A tryptophan on an exposed strand marked one end of the binding site on precorrin-6x reductase from Eubacteriales. From there the site ran across a neighboring strand to a helical surface of aliphatic and acidic residues.

Target sequence: MERILIFGNTHESREAAQTMRRRGKQVIVCVTTEYARAQLPPGTMCHIGRFDDGQMLSYIRQTNPRKVIDATHPYATATQTRIRRSAEQLGIPWQRMKIENEQEAWRDVVQWVENPAEAAAVLSRLSEENILLAGDYRNLPHYASLLRKDHLFCRIVPTVEALDLAEKVGVPETHIVAAYGPYTRAFNSAVFDMLGIDVLVIRDVAVDGGLAECVIPALERQIHVMMVRGE

The starting design was an 87-residue minibinder that presented a β-sheet to this site: KIKIRNVDKKKIEKLLKKAKKLAKGNEDAQIRAFKDYADKDKPSLKVVVYGRDKNGDFYAISITLNSKGEITAKKYQGGKLREIKLD

The two are predicted to dock like this:
């Protein structure tokens, strides 16, 4: 039985794993979070963790796969390089998968900004627009320091740390949507409608097929989408 | 309606004129103009027309002025993006 090693938190990683298992291959999927592991088909062998250069090489050598598939998010460039270099050094065939986020047409009609501080600065000129922050709750202080809190909304994970920070920076309780993903198109649509959102701030990071499910319904509502560049 | 976000109105006036022509007769159309950082090294000026066609289906048309002064336009609809000619 041929062993295939797949890297990525992406929808494409999950599809590749399913396809290879149907073909009778032994598949191991490498993800970086428990959330990503939970999205894998039942019975999928999985490694959870991040790799530095040496750890990547050792892991690929140890598993000795027939092939390595890189299905990582387009912005995970350091990881992509580690995968390629390790596989090449070991003489193991590797392949970079086409990730739909690279090809998604909606990326051309959203506003890109460099970082959260810049996003907040741009948004500080808006006095009447309801702004939904659908990113890392740790960035809330950047926005809360510059924006009107009566128009500031956030979608955050329902942890004590996230809720305490949102309260500390002054986000009204009625402006907090606390829920774990993955967020469906229907869920995002309901949030936009219920809160009367005019601007969506979202970060372009590796997500489990969640960006399109949030961005597309926002665009269909003529919501201004501000995409913060991932690191 | 036209919303300009953090961009020199004088520089994007050409793009706004083209956007207004594309939005002619569609009262629900929104036009947004901004400096766009999709290319982190060479930001561009972009104007986007958001609208609905006669069937009520959403579309967006992006008009981009790059750092070389070149103007391109693309239409987003139904999950697809295609180039279009202005004028």

The structures were computed rather than measured, so every effect on binding drawn from them should be read as a prediction. Each trial was compared with the best design up to that point, called the reference.

## Trial 1: Arg32 and Phe34

The binder's second strand received threonine in place of Arg32 and alanine in place of Phe34. The arginine had hydrogen-bonded to the backbone of target Gln222 and leaned on His224, while the phenylalanine had covered target Val110, Gln111 and His224. The pair was predicted to be deleterious. Threonine retained only His224 and alanine only Gln111, suggesting that the shorter side chains covered the target's strands less well, although their effects could not be separated.

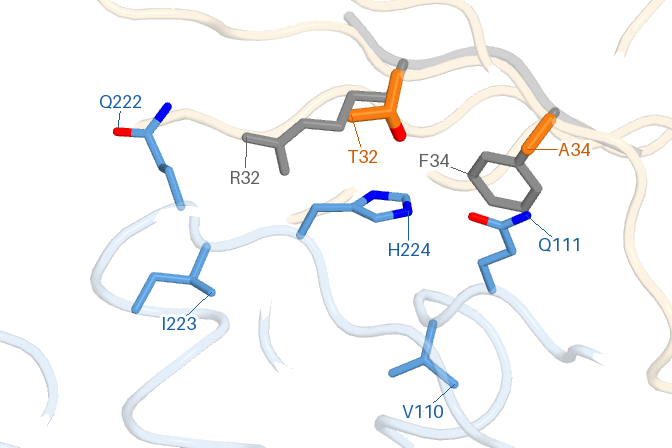
Threonine in place of Arg32 and alanine in place of Phe34 near target Gln111, Gln222 and His224, with old side chains gray, new ones orange and target residues blue. Dashes in these pictures mark polar contacts in a single prediction; the text goes by what most predictions agree on, which may be fewer bonds.

## Trial 2: Phe34

Threonine in place of Phe34 removed the binder's ring from target Val110, Gln111 and His224, with no accompanying substitution. Predicted affinity decreased sharply, and the binder could not be placed reliably. A small, branched, polar side chain was probably a poor replacement for a flat aromatic face.

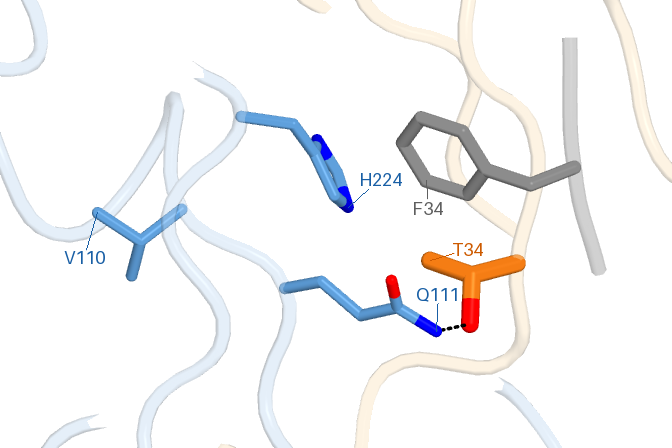
Threonine in place of Phe34, beside target Val110, Gln111 and His224.

## Trial 3: Lys46 and Gly51

On the binder's third strand, histidine in place of Lys46 was combined with leucine in place of Gly51. The lysine had donated a hydrogen bond to the backbone of target Asp108, and the glycine had only grazed target Gln222. The calculation strongly disfavored this variant and gave no dependable complex. Either histidine's shorter reach or leucine's added bulk could have been responsible.

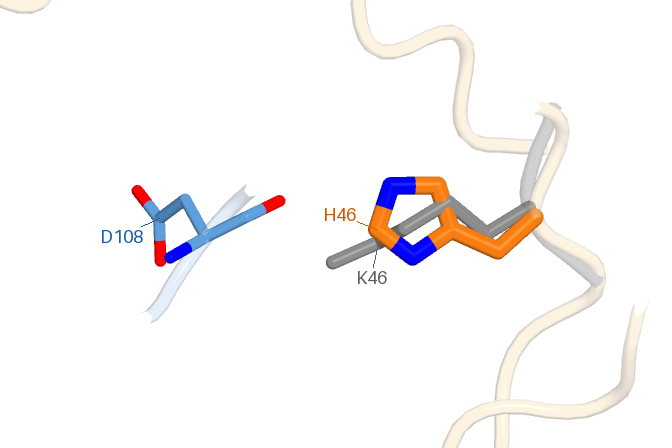
Histidine in place of Lys46, near target Asp108.

## Trial 4: Phe58

Tryptophan in place of Phe58 enlarged a ring on the binder's fourth strand that had rested against target Leu219, Glu220 and Gln222. The substitution was predicted to be beneficial and entered the reference. The indole kept Leu219 and Glu220 and exchanged Gln222 for target Ile216, probably burying more nonpolar helical surface. Elsewhere, binder Arg32 gained a salt bridge to target Glu129, and binder Tyr50 moved its hydrogen bond from the backbone of target Val109 to His224.

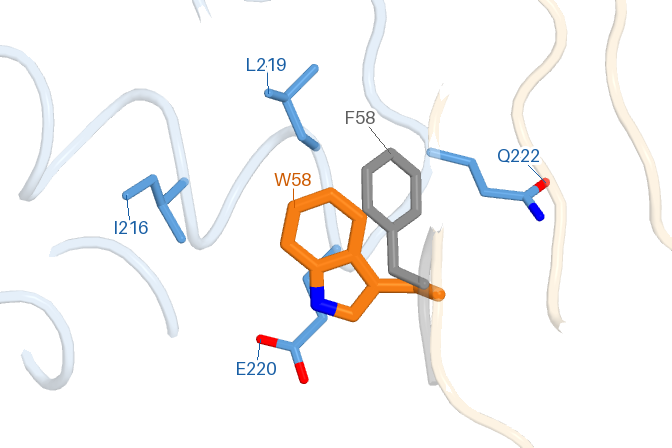
Tryptophan in place of Phe58, among target Ile216, Leu219, Glu220 and Gln222.

## Trial 5: Phe34

Threonine in place of Phe34 was tested again in the new reference, where the binder's ring lay against target Gln111 and His224. It was strongly disfavored, once more without a credible binding arrangement. The larger ring at binder position 58 apparently could not compensate.

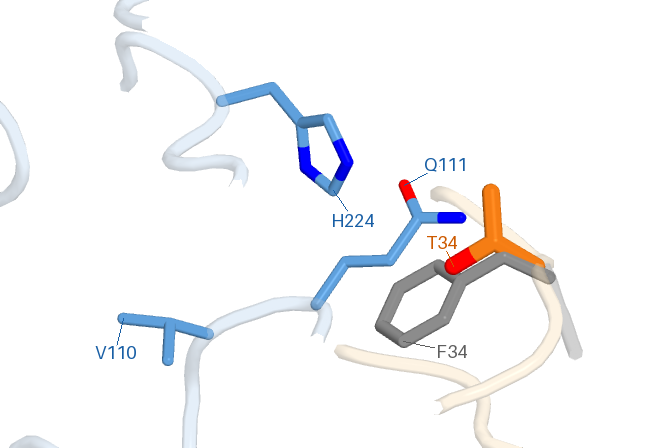
Threonine in place of Phe34, laid onto the earlier design's pose near target Val110, Gln111 and His224.

## Trial 6: Arg32 and Leu81

This binder carried lysine in place of Arg32 and glutamate in place of Leu81. The arginine had paired with target Glu129 and touched His224; the leucine, on the sixth strand, had contacted target Asp108. A large decrease in predicted affinity followed. No trustworthy complex remained to inspect, but repulsion between the new glutamate and Asp108 was a plausible cause, as was loss of arginine's flat guanidinium group.

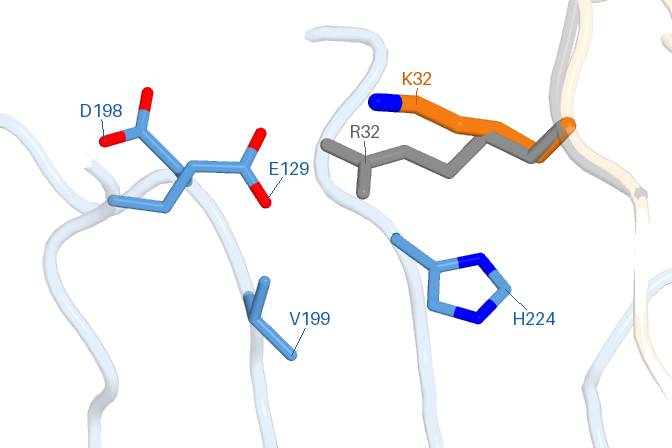
Lysine in place of Arg32, superimposed on the earlier design's pose near target Glu129, Asp198, Val199 and His224.

## Trial 7: Ala38

Serine in place of Ala38 added a hydroxyl to a binder loop residue that had touched target Trp112 and bonded through its backbone to target Arg229. This was predicted to be highly deleterious. Serine kept both interactions, so the local contacts did not explain the result. A hydroxyl may have been costly to bury against the indole, and distant contacts were also lost, including those of binder Arg32 with target Glu129 and binder Trp58 with target Ile216.

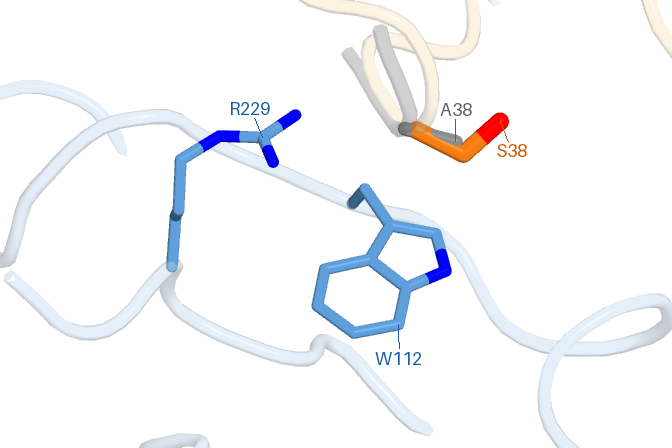
Serine in place of Ala38, beside target Trp112 and Arg229.

## Trial 8: Arg5 and Ala60

The binder next received glutamate in place of Arg5 and valine in place of Ala60. The loop arginine, initially paired with target Glu129, had no persistent partner in this reference, while the fourth-strand alanine touched target Val109. Predicted affinity increased, and both substitutions were carried forward. Glutamate hydrogen-bonded to target Gln111 and lay against Val122, and valine spanned target Val109 and Leu219. Either the polar bond or the fuller hydrophobic packing could have outweighed the contacts lost by binder Gln30 and Val48.

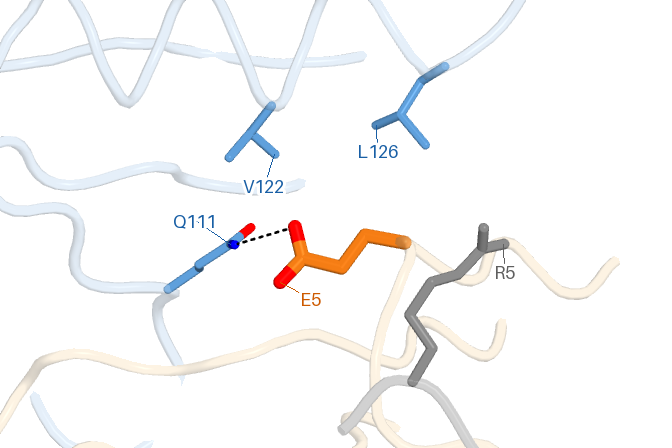
Glutamate in place of Arg5 near target Gln111, Val122 and Leu126, with the old binder laid onto the new pose.

## Trial 9: Phe34 and Ser62

Histidine in place of Phe34 accompanied tyrosine in place of Ser62. The binder's phenylalanine had covered target Gln111 and His224, and its fourth-strand serine had bonded to the backbone of target Asp108 and touched Val109. The combination was heavily disfavored by the calculation, leaving the binder's placement uncertain. Tyrosine may have crowded a tight space, or histidine may have been too polar to replace the phenyl ring.

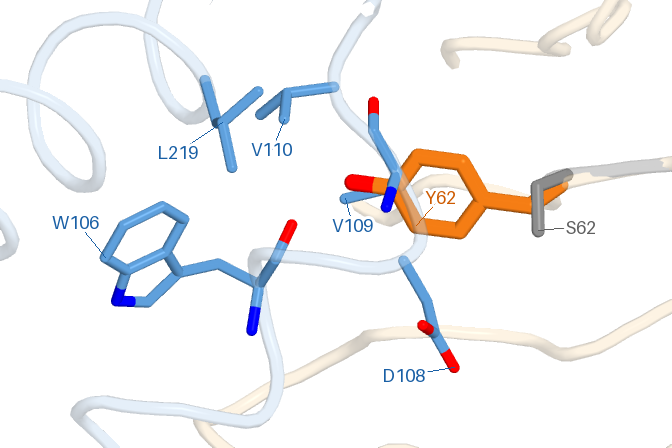
Tyrosine in place of Ser62, overlaid on the earlier design's pose near target Trp106, Asp108, Val109 and Leu219.

## Trial 10: Asp28

Threonine in place of Asp28 removed a charge from a binder loop that only brushed target Gln222. The substitution was predicted to be neutral and was not retained. The new residue bonded to Gln222 through its backbone, while binder Lys3 lost its salt bridge to target Glu129, changes that may have offset each other.

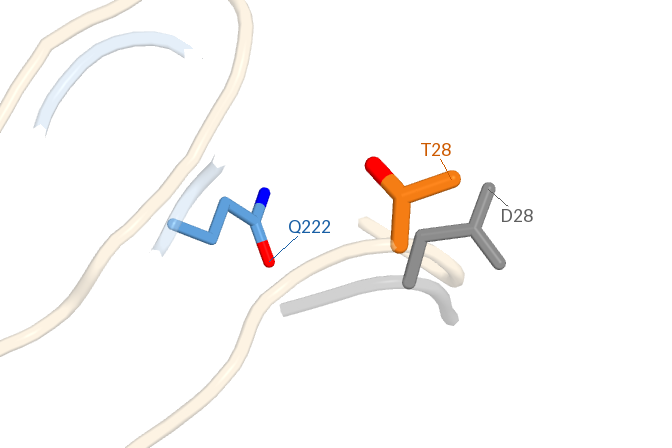
Threonine in place of Asp28, near target Gln222.

## Trial 11: Gly78

Another binder loop received serine in place of Gly78, whose backbone had hydrogen-bonded to target His11. Predicted affinity was essentially unchanged, and the reference stood. Serine made no lasting contact, which suggested that this peripheral bond had contributed little.

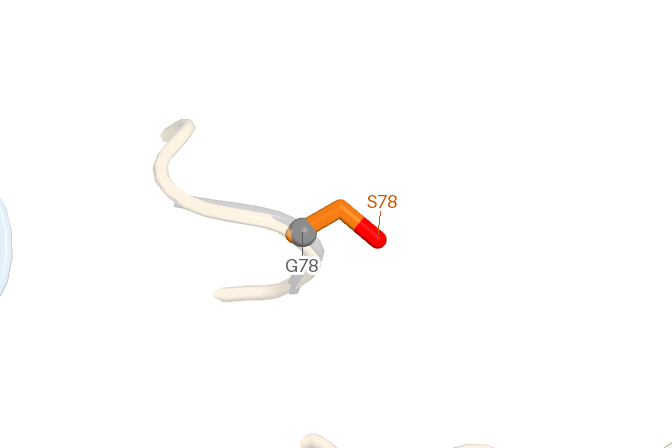
Serine in place of Gly78, with no target residue close enough to be drawn.

## Trial 12: Val48

Asparagine in place of Val48 put an amide on the binder's third strand, where valine had made only marginal contact with target Val109 and His224. The calculation favored this variant, which became the reference. Asparagine hydrogen-bonded to the backbone of Val109, probably satisfying a polar group that valine could not. Binder Arg32 also gained a bond to target His224, and binder Lys3 traded its salt bridge with target Glu129 for a bond to the backbone of Ser127.

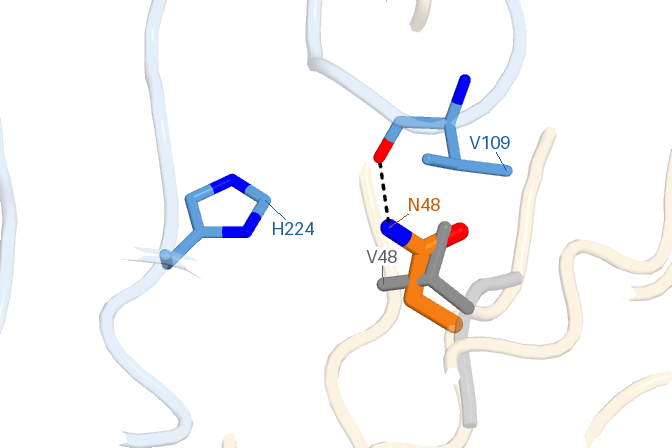
Asparagine in place of Val48, near target Val109 and His224.

## Trial 13: Asp36

Glutamate in place of Asp36 lengthened a side chain on the binder's second strand that had touched target Trp112 and bonded to its backbone. Predicted affinity decreased. Glutamate still touched the tryptophan but lost the hydrogen bond, and the main-chain bond between binder Tyr37 and target Trp112 disappeared too. The extra methylene probably disturbed the close fit along this strand.

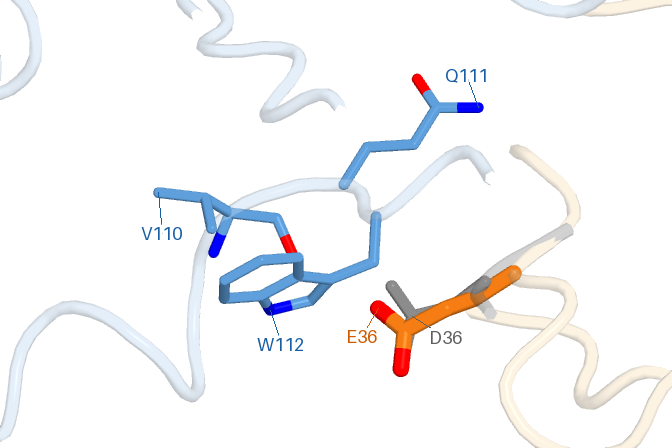
Glutamate in place of Asp36, alongside target Val110, Gln111 and Trp112.

## Trial 14: Glu5 and Phe34

Aspartate in place of Glu5 was paired with glutamine in place of Phe34. The binder's glutamate had bonded to target Gln111 and touched Val122, and its phenylalanine had rested on target Gln111 and His224. Together the substitutions were predicted to be deleterious. Aspartate lost the bond and scarcely reached target Val122 and Arg125, whereas glutamine kept Gln111 and hydrogen-bonded to His224. That new bond apparently did not make up for the shorter acid, the missing ring, or both.

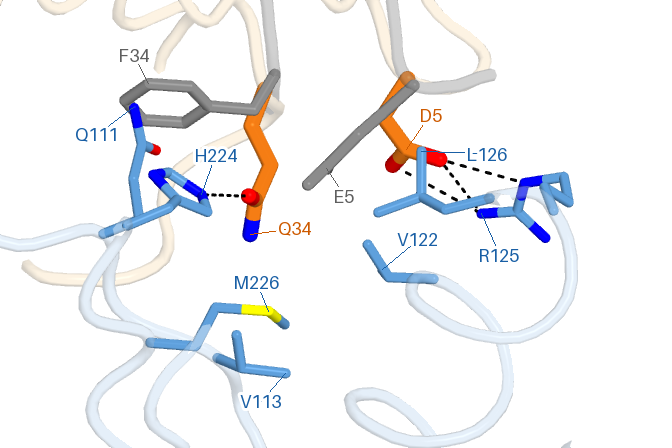
Aspartate in place of Glu5 and glutamine in place of Phe34, near target Gln111, Val122, Arg125 and His224.

## Trial 15: Tyr59

Phenylalanine in place of Tyr59 removed a hydroxyl from a fourth-strand binder residue without a stable target partner. The predicted effect was neutral, and the reference kept its tyrosine. Phenylalanine did not engage the target either, as expected if this side chain faced away from the interface.

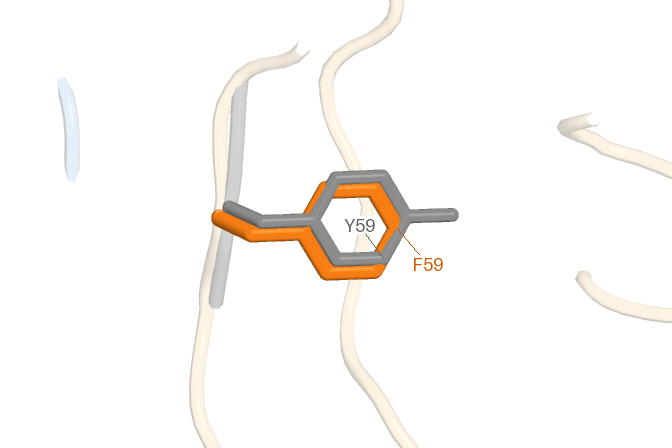
Phenylalanine in place of Tyr59, with no target residue near enough to show.

## The final design and its interface

The best design overall came from trial 12. It carried glutamate in place of Arg5, asparagine in place of Val48, tryptophan in place of Phe58 and valine in place of Ala60. The calculation strongly favored it over the start and modeled its interface with confidence.

Final sequence: KIKIENVDKKKIEKLLKKAKKLAKGNEDAQIRAFKDYADKDKPSLKVNVYGRDKNGDWYVISITLNSKGEITAKKYQGGKLREIKLD

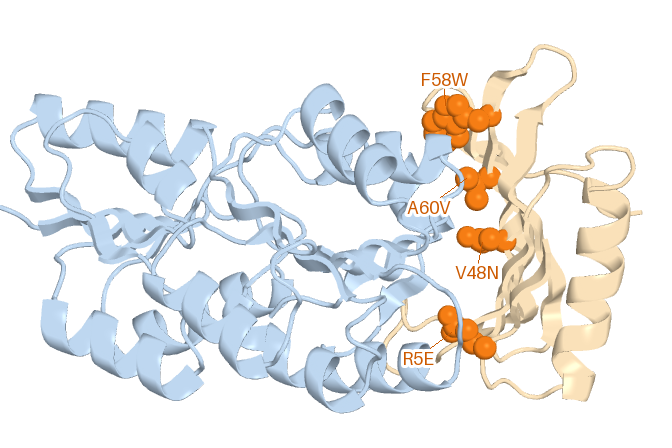
The whole final complex, with the target pale blue, the binder pale orange and side chains that differ from the start as orange spheres.

Along the target's strands, the predictions favored keeping binder Phe34 over target Gln111 and His224, and binder Asp36, Tyr37 and Ala38 close against target Trp112. Toward the helices, they favored a large aromatic at binder position 58, reaching target Ile216 and Leu219, and a short amide at position 48 for the backbone of target Val109. Binder Glu5 and Val60 were supported only as a pair, and binder Arg32, which linked target Glu129 and His224, was never replaced alone.

The predictions argued against threonine at binder position 34, a longer acid at 36 and a hydroxyl at 38. Every other replacement of Phe34 was also disfavored, as were histidine at 46, leucine at 51, tyrosine at 62 and glutamate at 81, although each was tested only in combination. Overall, they favored nonpolar side chains that covered the target's exposed packing surfaces, with polar side chains of just the length needed to meet its backbone.